Target: DUF3630 domain-containing protein from Gallaecimonas

Target sequence: MAFDQDNATLLLPLDTDWERFADDIQPWLARLELTVLRQESGADRHQWWVSFEGTELRLEYEDLSASTWLAAEDDEGLEVLAFLAKWAKLG

Starting nanobody, numbered sequentially along the chain: EVQLVESGGGLVQPGGSLTLSCAASGFFPSTPVMAWYRQAPGKKRELVAGILLERFAAYMDSVKGRFTISRDNAKNSVYLQMNSLRAEDTAVYYCATGDLIGPDDFDVWGQGTLVTVSS

In silico complex, binder last:
């Protein structure tokens, strides 16, 4: 799991593909206590909006990079990403 | 340097409640994460709950809905309200802290307070 403060992203170590993403992400949603608000998908990507204790984040997947990450929309979201990164490492 | 002192442990019956306190003194990081861990005899120490400032809290699955972590910045204290206690909650409880951006694990720990849940 890699937190990038400059880009306001938290990279998840999820090994998945476009078709398996919705299933493979479920353990991470539970672990990070994220509630799904809205889902959109393109041909080679997923874009979900999720909430942590009322703070909205974007959950992104791209086929080209085979990467899954959380992205912050504002300063509050950035603090949430940093906390989630720390929480995931504390266990 | 930060120093942590836990209190509030004791003997309680199953289904009972107990409030643990963690008093902090000394210099704090600008964005501290405070956490409670526990360790039962013969078992690994496990993360119970964590809190960022007074804002965001997370819990291990087995205590969700039963335990509540909170922070009082005016008293430099963190609390763990434990309700609906079970025998498997018996452990020494430790308070720990570190910077949000700092090292992956906590570098400041209290001495621990014993919680025994027994009929």
């Amino acid at each position: 799991m890699a937190f990038d403060q400059d880009n306001a992203t938290l990279l998840l170590p999820l090994d998945t593909d476009w078709e398996r993403f919705a299933d493979d992400i479920q353990p991470w949603l539970a672990r990070l206590e994220l509630t799904v608000l809205r889902q959109e998908s393109g041909a080679d990507r997923h874009q979900w909006w999720v909430s942590f204790e009322g703070t909205e984040l974007r959950l992104e997947y791209e086929d080209l990079s085979a990467s899954t990450w959380l992205a912050a929309e504002d300063d509050e979201g950035l603090e949430v990403l940093a906390f989630l990164a720390k929480w995931a490492k504390l266990g | 340097e930060v120093q942590l002192v836990e209190s509030g442990g004791g003997l309680v019956q199953p289904g009972g409640s107990l409030t643990l306190s963690c008093a902090a003194s000394g210099f704090f990081p600008s964005t501290p994460v405070m956490a409670w861990y526990r360790q039962a005899p013969g078992k690994k120490r496990e993360l119970v709950a964590g809190i960022l400032l007074e804002r965001f809290a997370a819990y291990m699955d087995s205590v969700k809905g039963r335990f509540t972590i909170s922070r009082d910045n005016a008293k430099n204290s963190v609390y763990l309200q434990m309700n609906s206690l079970r025998a498997e909650d018996t452990a020494v409880y430790y308070c720990a802290t570190g910077d949000l951006i700092g090292p992956d694990d906590f570098d400041v720990w209290g001495q621990g307070t014993l919680v025994t849940v027994s009929s």

All structures and binding effects here are computed predictions, not measurements.

## Candidate 1

What does I101Y do in the binder's CDR3?

Result: It ranks better and becomes the current lead. The starting design has no reliable pose, whereas Y101 now rests against target F3, Q5 and A82. Its broad aromatic ring may help anchor the loop.

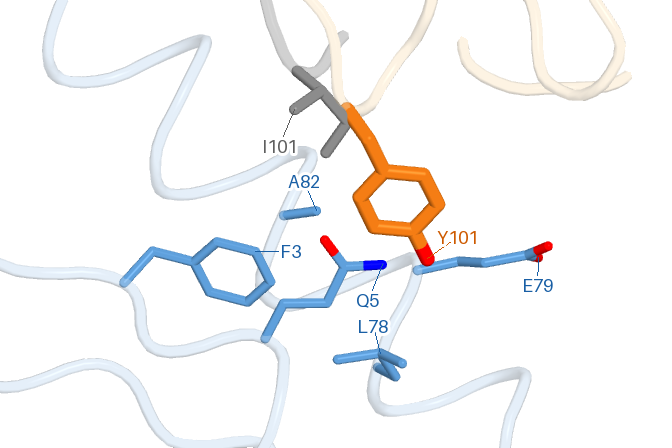
I101Y near target F3, Q5 and A82, with the old side chain gray, the new one orange and target residues blue. Only one of the repeated predictions is pictured each time, with dashes for its possible hydrogen bonds; the text counts only contacts that most of the models share.

## Candidate 2

How does A58M fare in CDR2?

Result: The swap is expected to enhance affinity and is kept. Alanine reaches target F83 and W87; methionine adds L32, E33, F52 and L84. A long, flexible side chain seems to fill this largely hydrophobic patch.

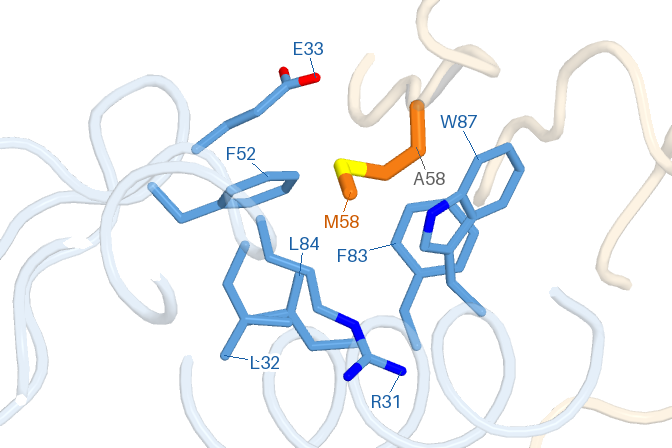
A58M among target L32, F52, F83 and W87.

## Candidate 3

What happens with L100F in CDR3?

Result: It ranks far worse. Leucine fits against E79, A82 and F83 on a target helix, but phenylalanine leaves the binder without a reliable pose. The rigid ring may be too bulky there.

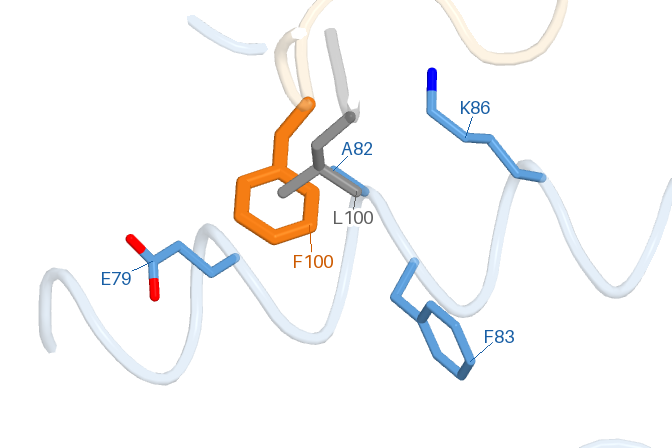
L100F beside target E79, A82 and F83.

## Candidate 4

How does M58Y change CDR2's fit?

Result: A large drop in affinity is predicted. Tyrosine hydrogen-bonds to target W87 and the R31 backbone, but gives up methionine's contacts with L32, F52 and L84. Flexible nonpolar packing apparently matters more here than added hydrogen bonds.

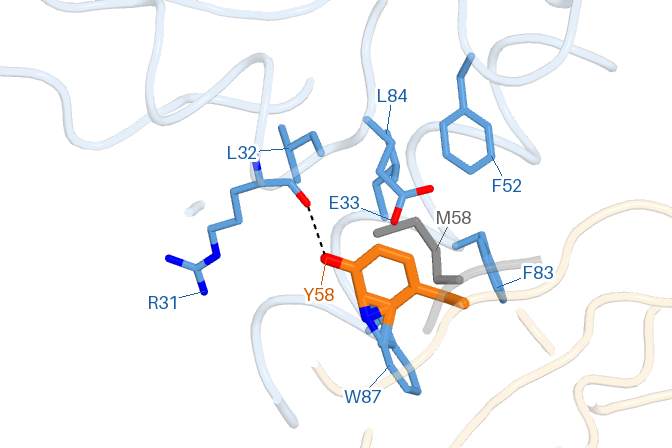
M58Y among target R31, F52, F83 and W87.

## Candidate 5

What follows from F56Y+D105N, in CDR2 and CDR3?

Result: The pair ranks better, and both swaps carry forward. Y56 keeps the ring against target F52, V80 and F83 while adding hydrogen bonds to T55 and E76. Binder position 105 makes no lasting contact either way. The new hydroxyl is a plausible cause, though neither swap is tested alone.

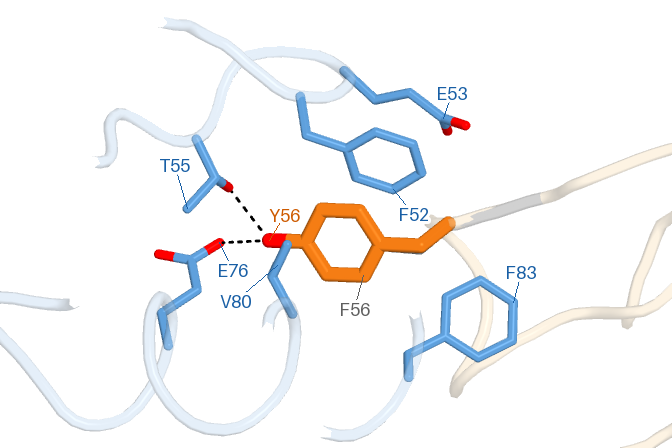
F56Y with target F52, T55, E76 and F83.

## Candidate 6

How does G50S+Y56L+M58Y+L100P fare across CDR2 and CDR3?

Result: It ranks far worse, and the binder cannot be placed reliably. The swaps replace Y56, M58 and L100, which all lie against target F83, and enlarge nearby G50. M58Y is already unfavorable alone, but the other swaps' shares cannot be separated.

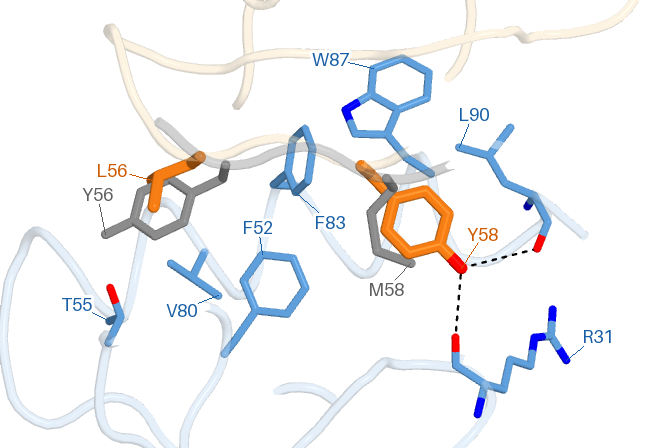
M58Y and Y56L near target F52, F83 and W87.

## Candidate 7

What does A57M do in CDR2?

Result: The ranking is essentially unchanged, so the current lead stays. Both residues hydrogen-bond to target E53 through their backbone, which may explain why the side chain matters little.

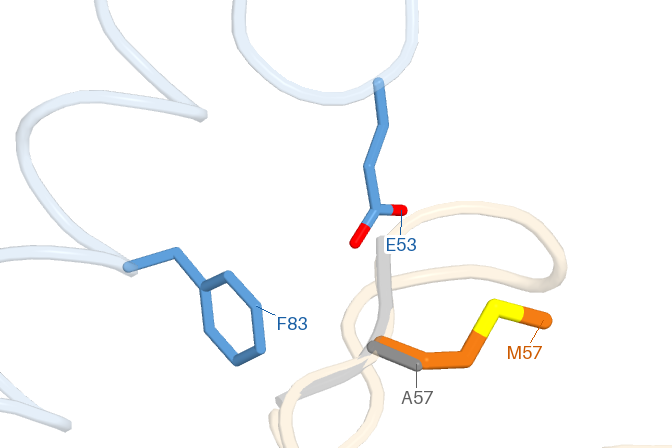
A57M near target E53 and F83.

## Candidate 8

What if L100D puts a charge in CDR3?

Result: This is expected to reduce affinity sharply. Leucine's packing on target E79, A82 and F83 disappears, and aspartate only grazes K86. A short, acidic side chain probably suits neither the nonpolar surface nor neighboring E79.

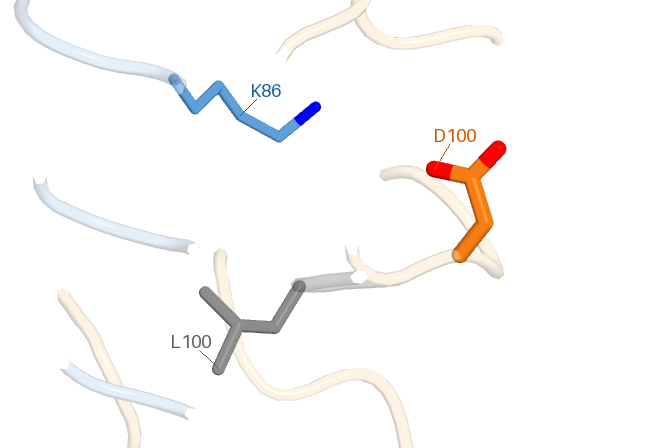
L100D near target K86, with the old binder laid onto the new pose.

## Candidate 9

Where does Y56F+F106E, in CDR2 and CDR3, rank?

Result: Far below the current lead. Binder position 56 loses its hydrogen bonds to target T55 and E76, and position 106 leaves target L90. New salt bridges from binder D104 and D107 to target K86 apparently cannot compensate. Either swap, or both, could be responsible.

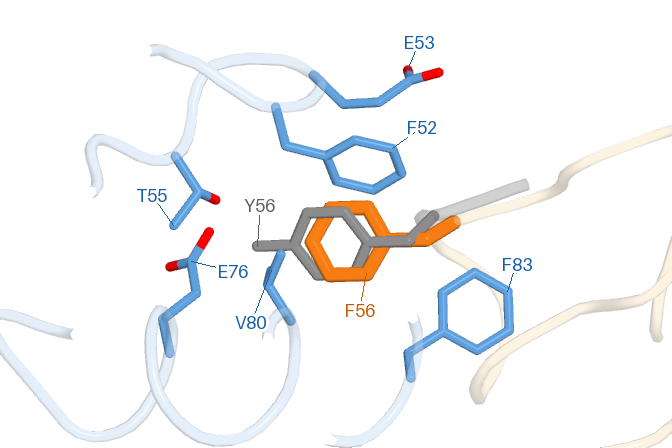
Y56F with target F52, T55, E76 and F83.

## Candidate 10

How does CDR2 respond to G50H+L52I+L53V+Y59F?

Result: The candidate ranks far worse. Binder L52 had packed against target E79 and F83, while the other three residues touched the target lightly. None of the replacements holds a contact, and binder A57 loses its bond to target E53. The loop seems displaced, with no single swap identifiable as the cause.

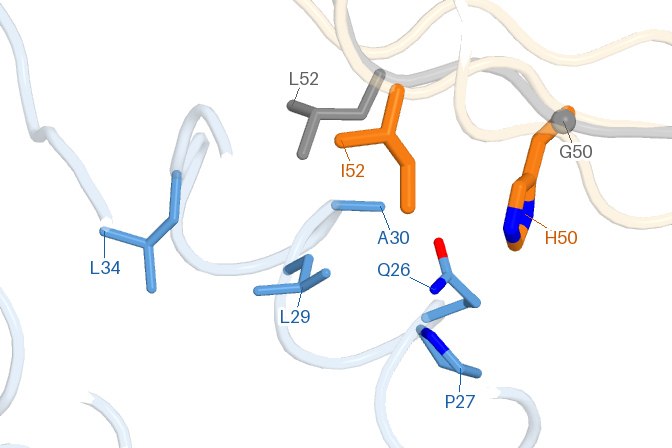
L52I and G50H with target Q26, P27, L29, A30 and L34, the old binder laid onto the new pose.

## Candidate 11

What comes of I51Y+Y56K+Y59L+L100W, in CDR2 and CDR3?

Result: Predicted affinity falls steeply, and no dependable pose emerges. Binder I51 and Y59 only brushed the target, whereas Y56 and L100 packed around target F83. Losing the ring at 56 or crowding position 100 could explain this, but the effects are entangled.

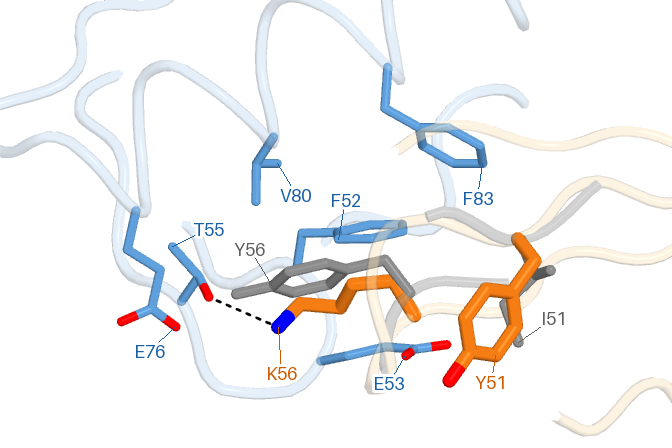
Y56K and I51Y near target F52, E76 and F83.

## Candidate 12

What does V33I do in CDR1?

Result: It ranks about the same and is not adopted. Valine and isoleucine both lie against target F83 and K86, so the extra carbon appears to add little.

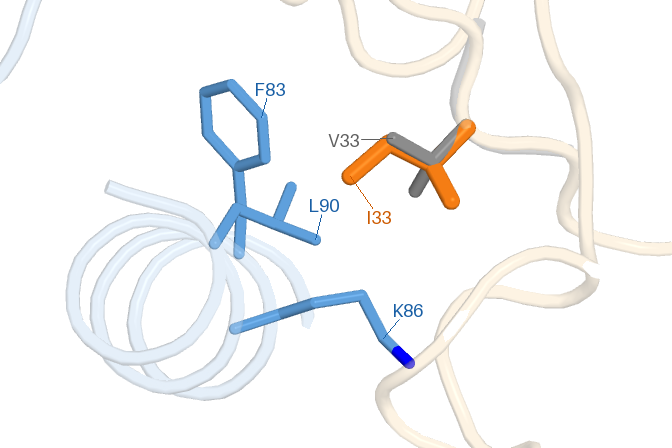
V33I beside target F83, K86 and L90.

## Candidate 13

How does Y56W fare in CDR2?

Result: It ranks worse. Tryptophan retains much of the packing and the hydrogen bond to target T55, but loses the bond to E76 and the contact with E53. Tyrosine seems better shaped to serve both the nonpolar patch and its polar rim.

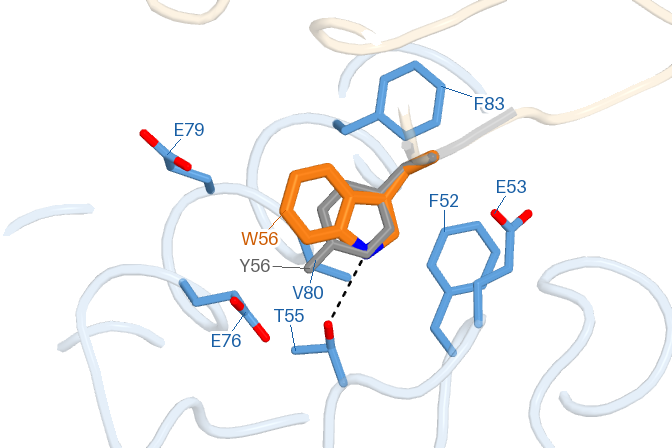
Y56W among target F52, E53, T55 and E76.

## Candidate 14

What happens when G50D adds a side chain in CDR2?

Result: The swap is expected to reduce affinity greatly. Glycine just skims target F83 and W87; with aspartate, no reliable pose remains. There may be little room beside those rings, and burying a charge would be costly.

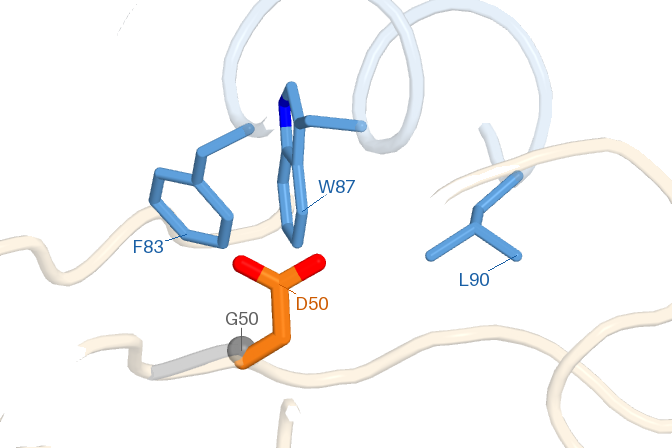
G50D near target F83, W87 and L90, with the variant laid onto the earlier pose.

## Candidate 15

What happens when G102S adds a side chain in CDR3?

Result: It ranks better and becomes the current lead. The backbone hydrogen bond to target K86 persists. Elsewhere, binder L47, L52 and Y56 gain packing on target G91, V80 and E76, respectively, while binder M60, P103 and D104 lose contacts. Serine may shift how the binder sits, but its own contacts do not explain the gain.

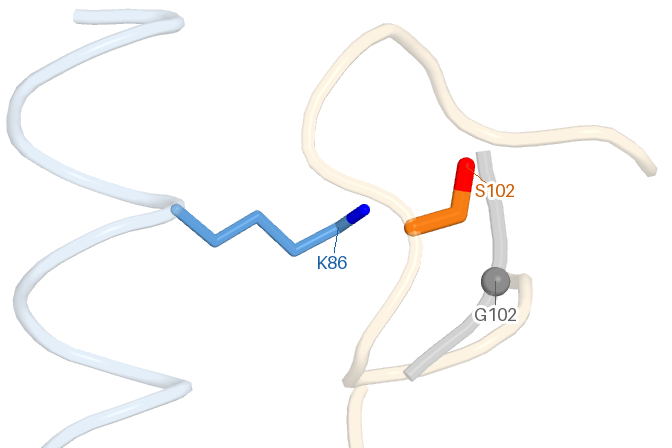
G102S beside target K86.

## Candidate 16

How does S30R fare in CDR1?

Result: It is expected to reduce affinity. Neither residue contacts the target steadily. Binder framework residue L47 loses its contact with target G91, but the cause of the decline is unclear.

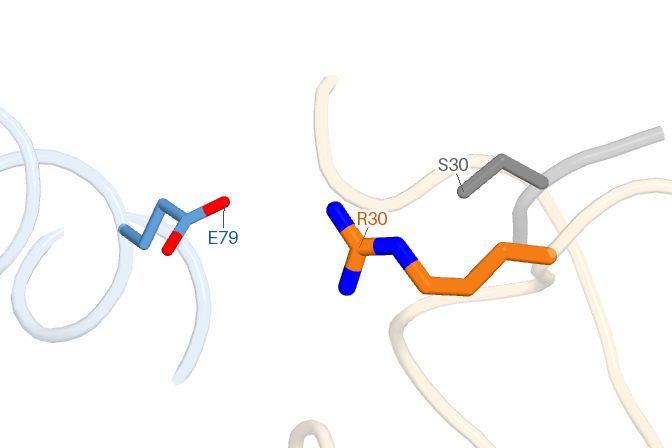
S30R with target E79.

## Candidate 17

What does T31L+V33I+A57M+P103L do across the three CDRs?

Result: It ranks better, and all four swaps are kept. Where proline only grazed target K89 and L90, L103 settles against F3, A85 and K86. Binder position 31 still lacks a steady contact, and positions 33 and 57 keep theirs with target F83 and E53. Since V33I and A57M were each neutral earlier, P103L is the likeliest contributor, though it is not tested alone.

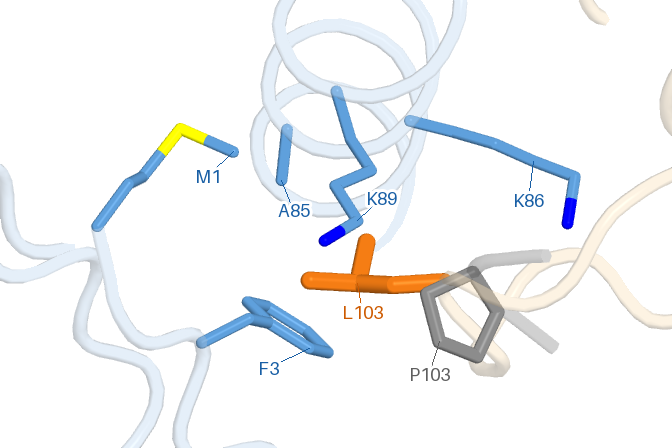
P103L among target F3, A85, K86 and K89.

## What the target wants

Candidate 17 is the best design overall, ranking far better than the start, with a confidently predicted interface. It carries T31L+V33I+F56Y+A57M+A58M+I101Y+G102S+P103L+D105N.

Final sequence: EVQLVESGGGLVQPGGSLTLSCAASGFFPSLPIMAWYRQAPGKKRELVAGILLERYMMYMDSVKGRFTISRDNAKNSVYLQMNSLRAEDTAVYYCATGDLYSLDNFDVWGQGTLVTVSS

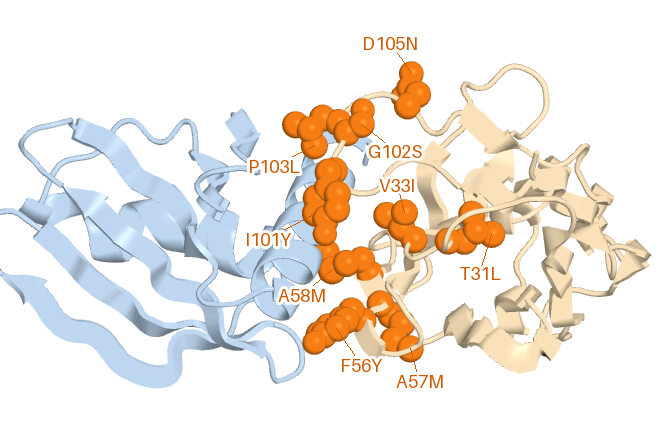
The final complex, with the target pale blue, the binder pale orange and side chains that differ from the start as orange spheres.

The predictions favor close hydrophobic packing around the target helix bearing A82, F83 and W87. In CDR2, they favor tyrosine at 56, which combines ring packing with hydrogen bonds to target T55 and E76, and flexible methionine at 58, which reaches target L32, F52 and W87. Binder L52 adds nonpolar contact, and position 50 is best left as glycine.

In CDR3, the preferred design has leucine at 100, tyrosine at 101, serine at 102 and nonpolar residues at 103 and 106, while the loop's backbone hydrogen-bonds to target K86. Binder positions 33 and 57 tolerate the larger nonpolar residues tried.

The predictions argue against aspartate at binder position 50 or 100, aromatic rings at 58 or 100, tryptophan at 56 and arginine at 30. They also discourage trading well-fitted nonpolar packing for extra hydrogen bonds or salt bridges.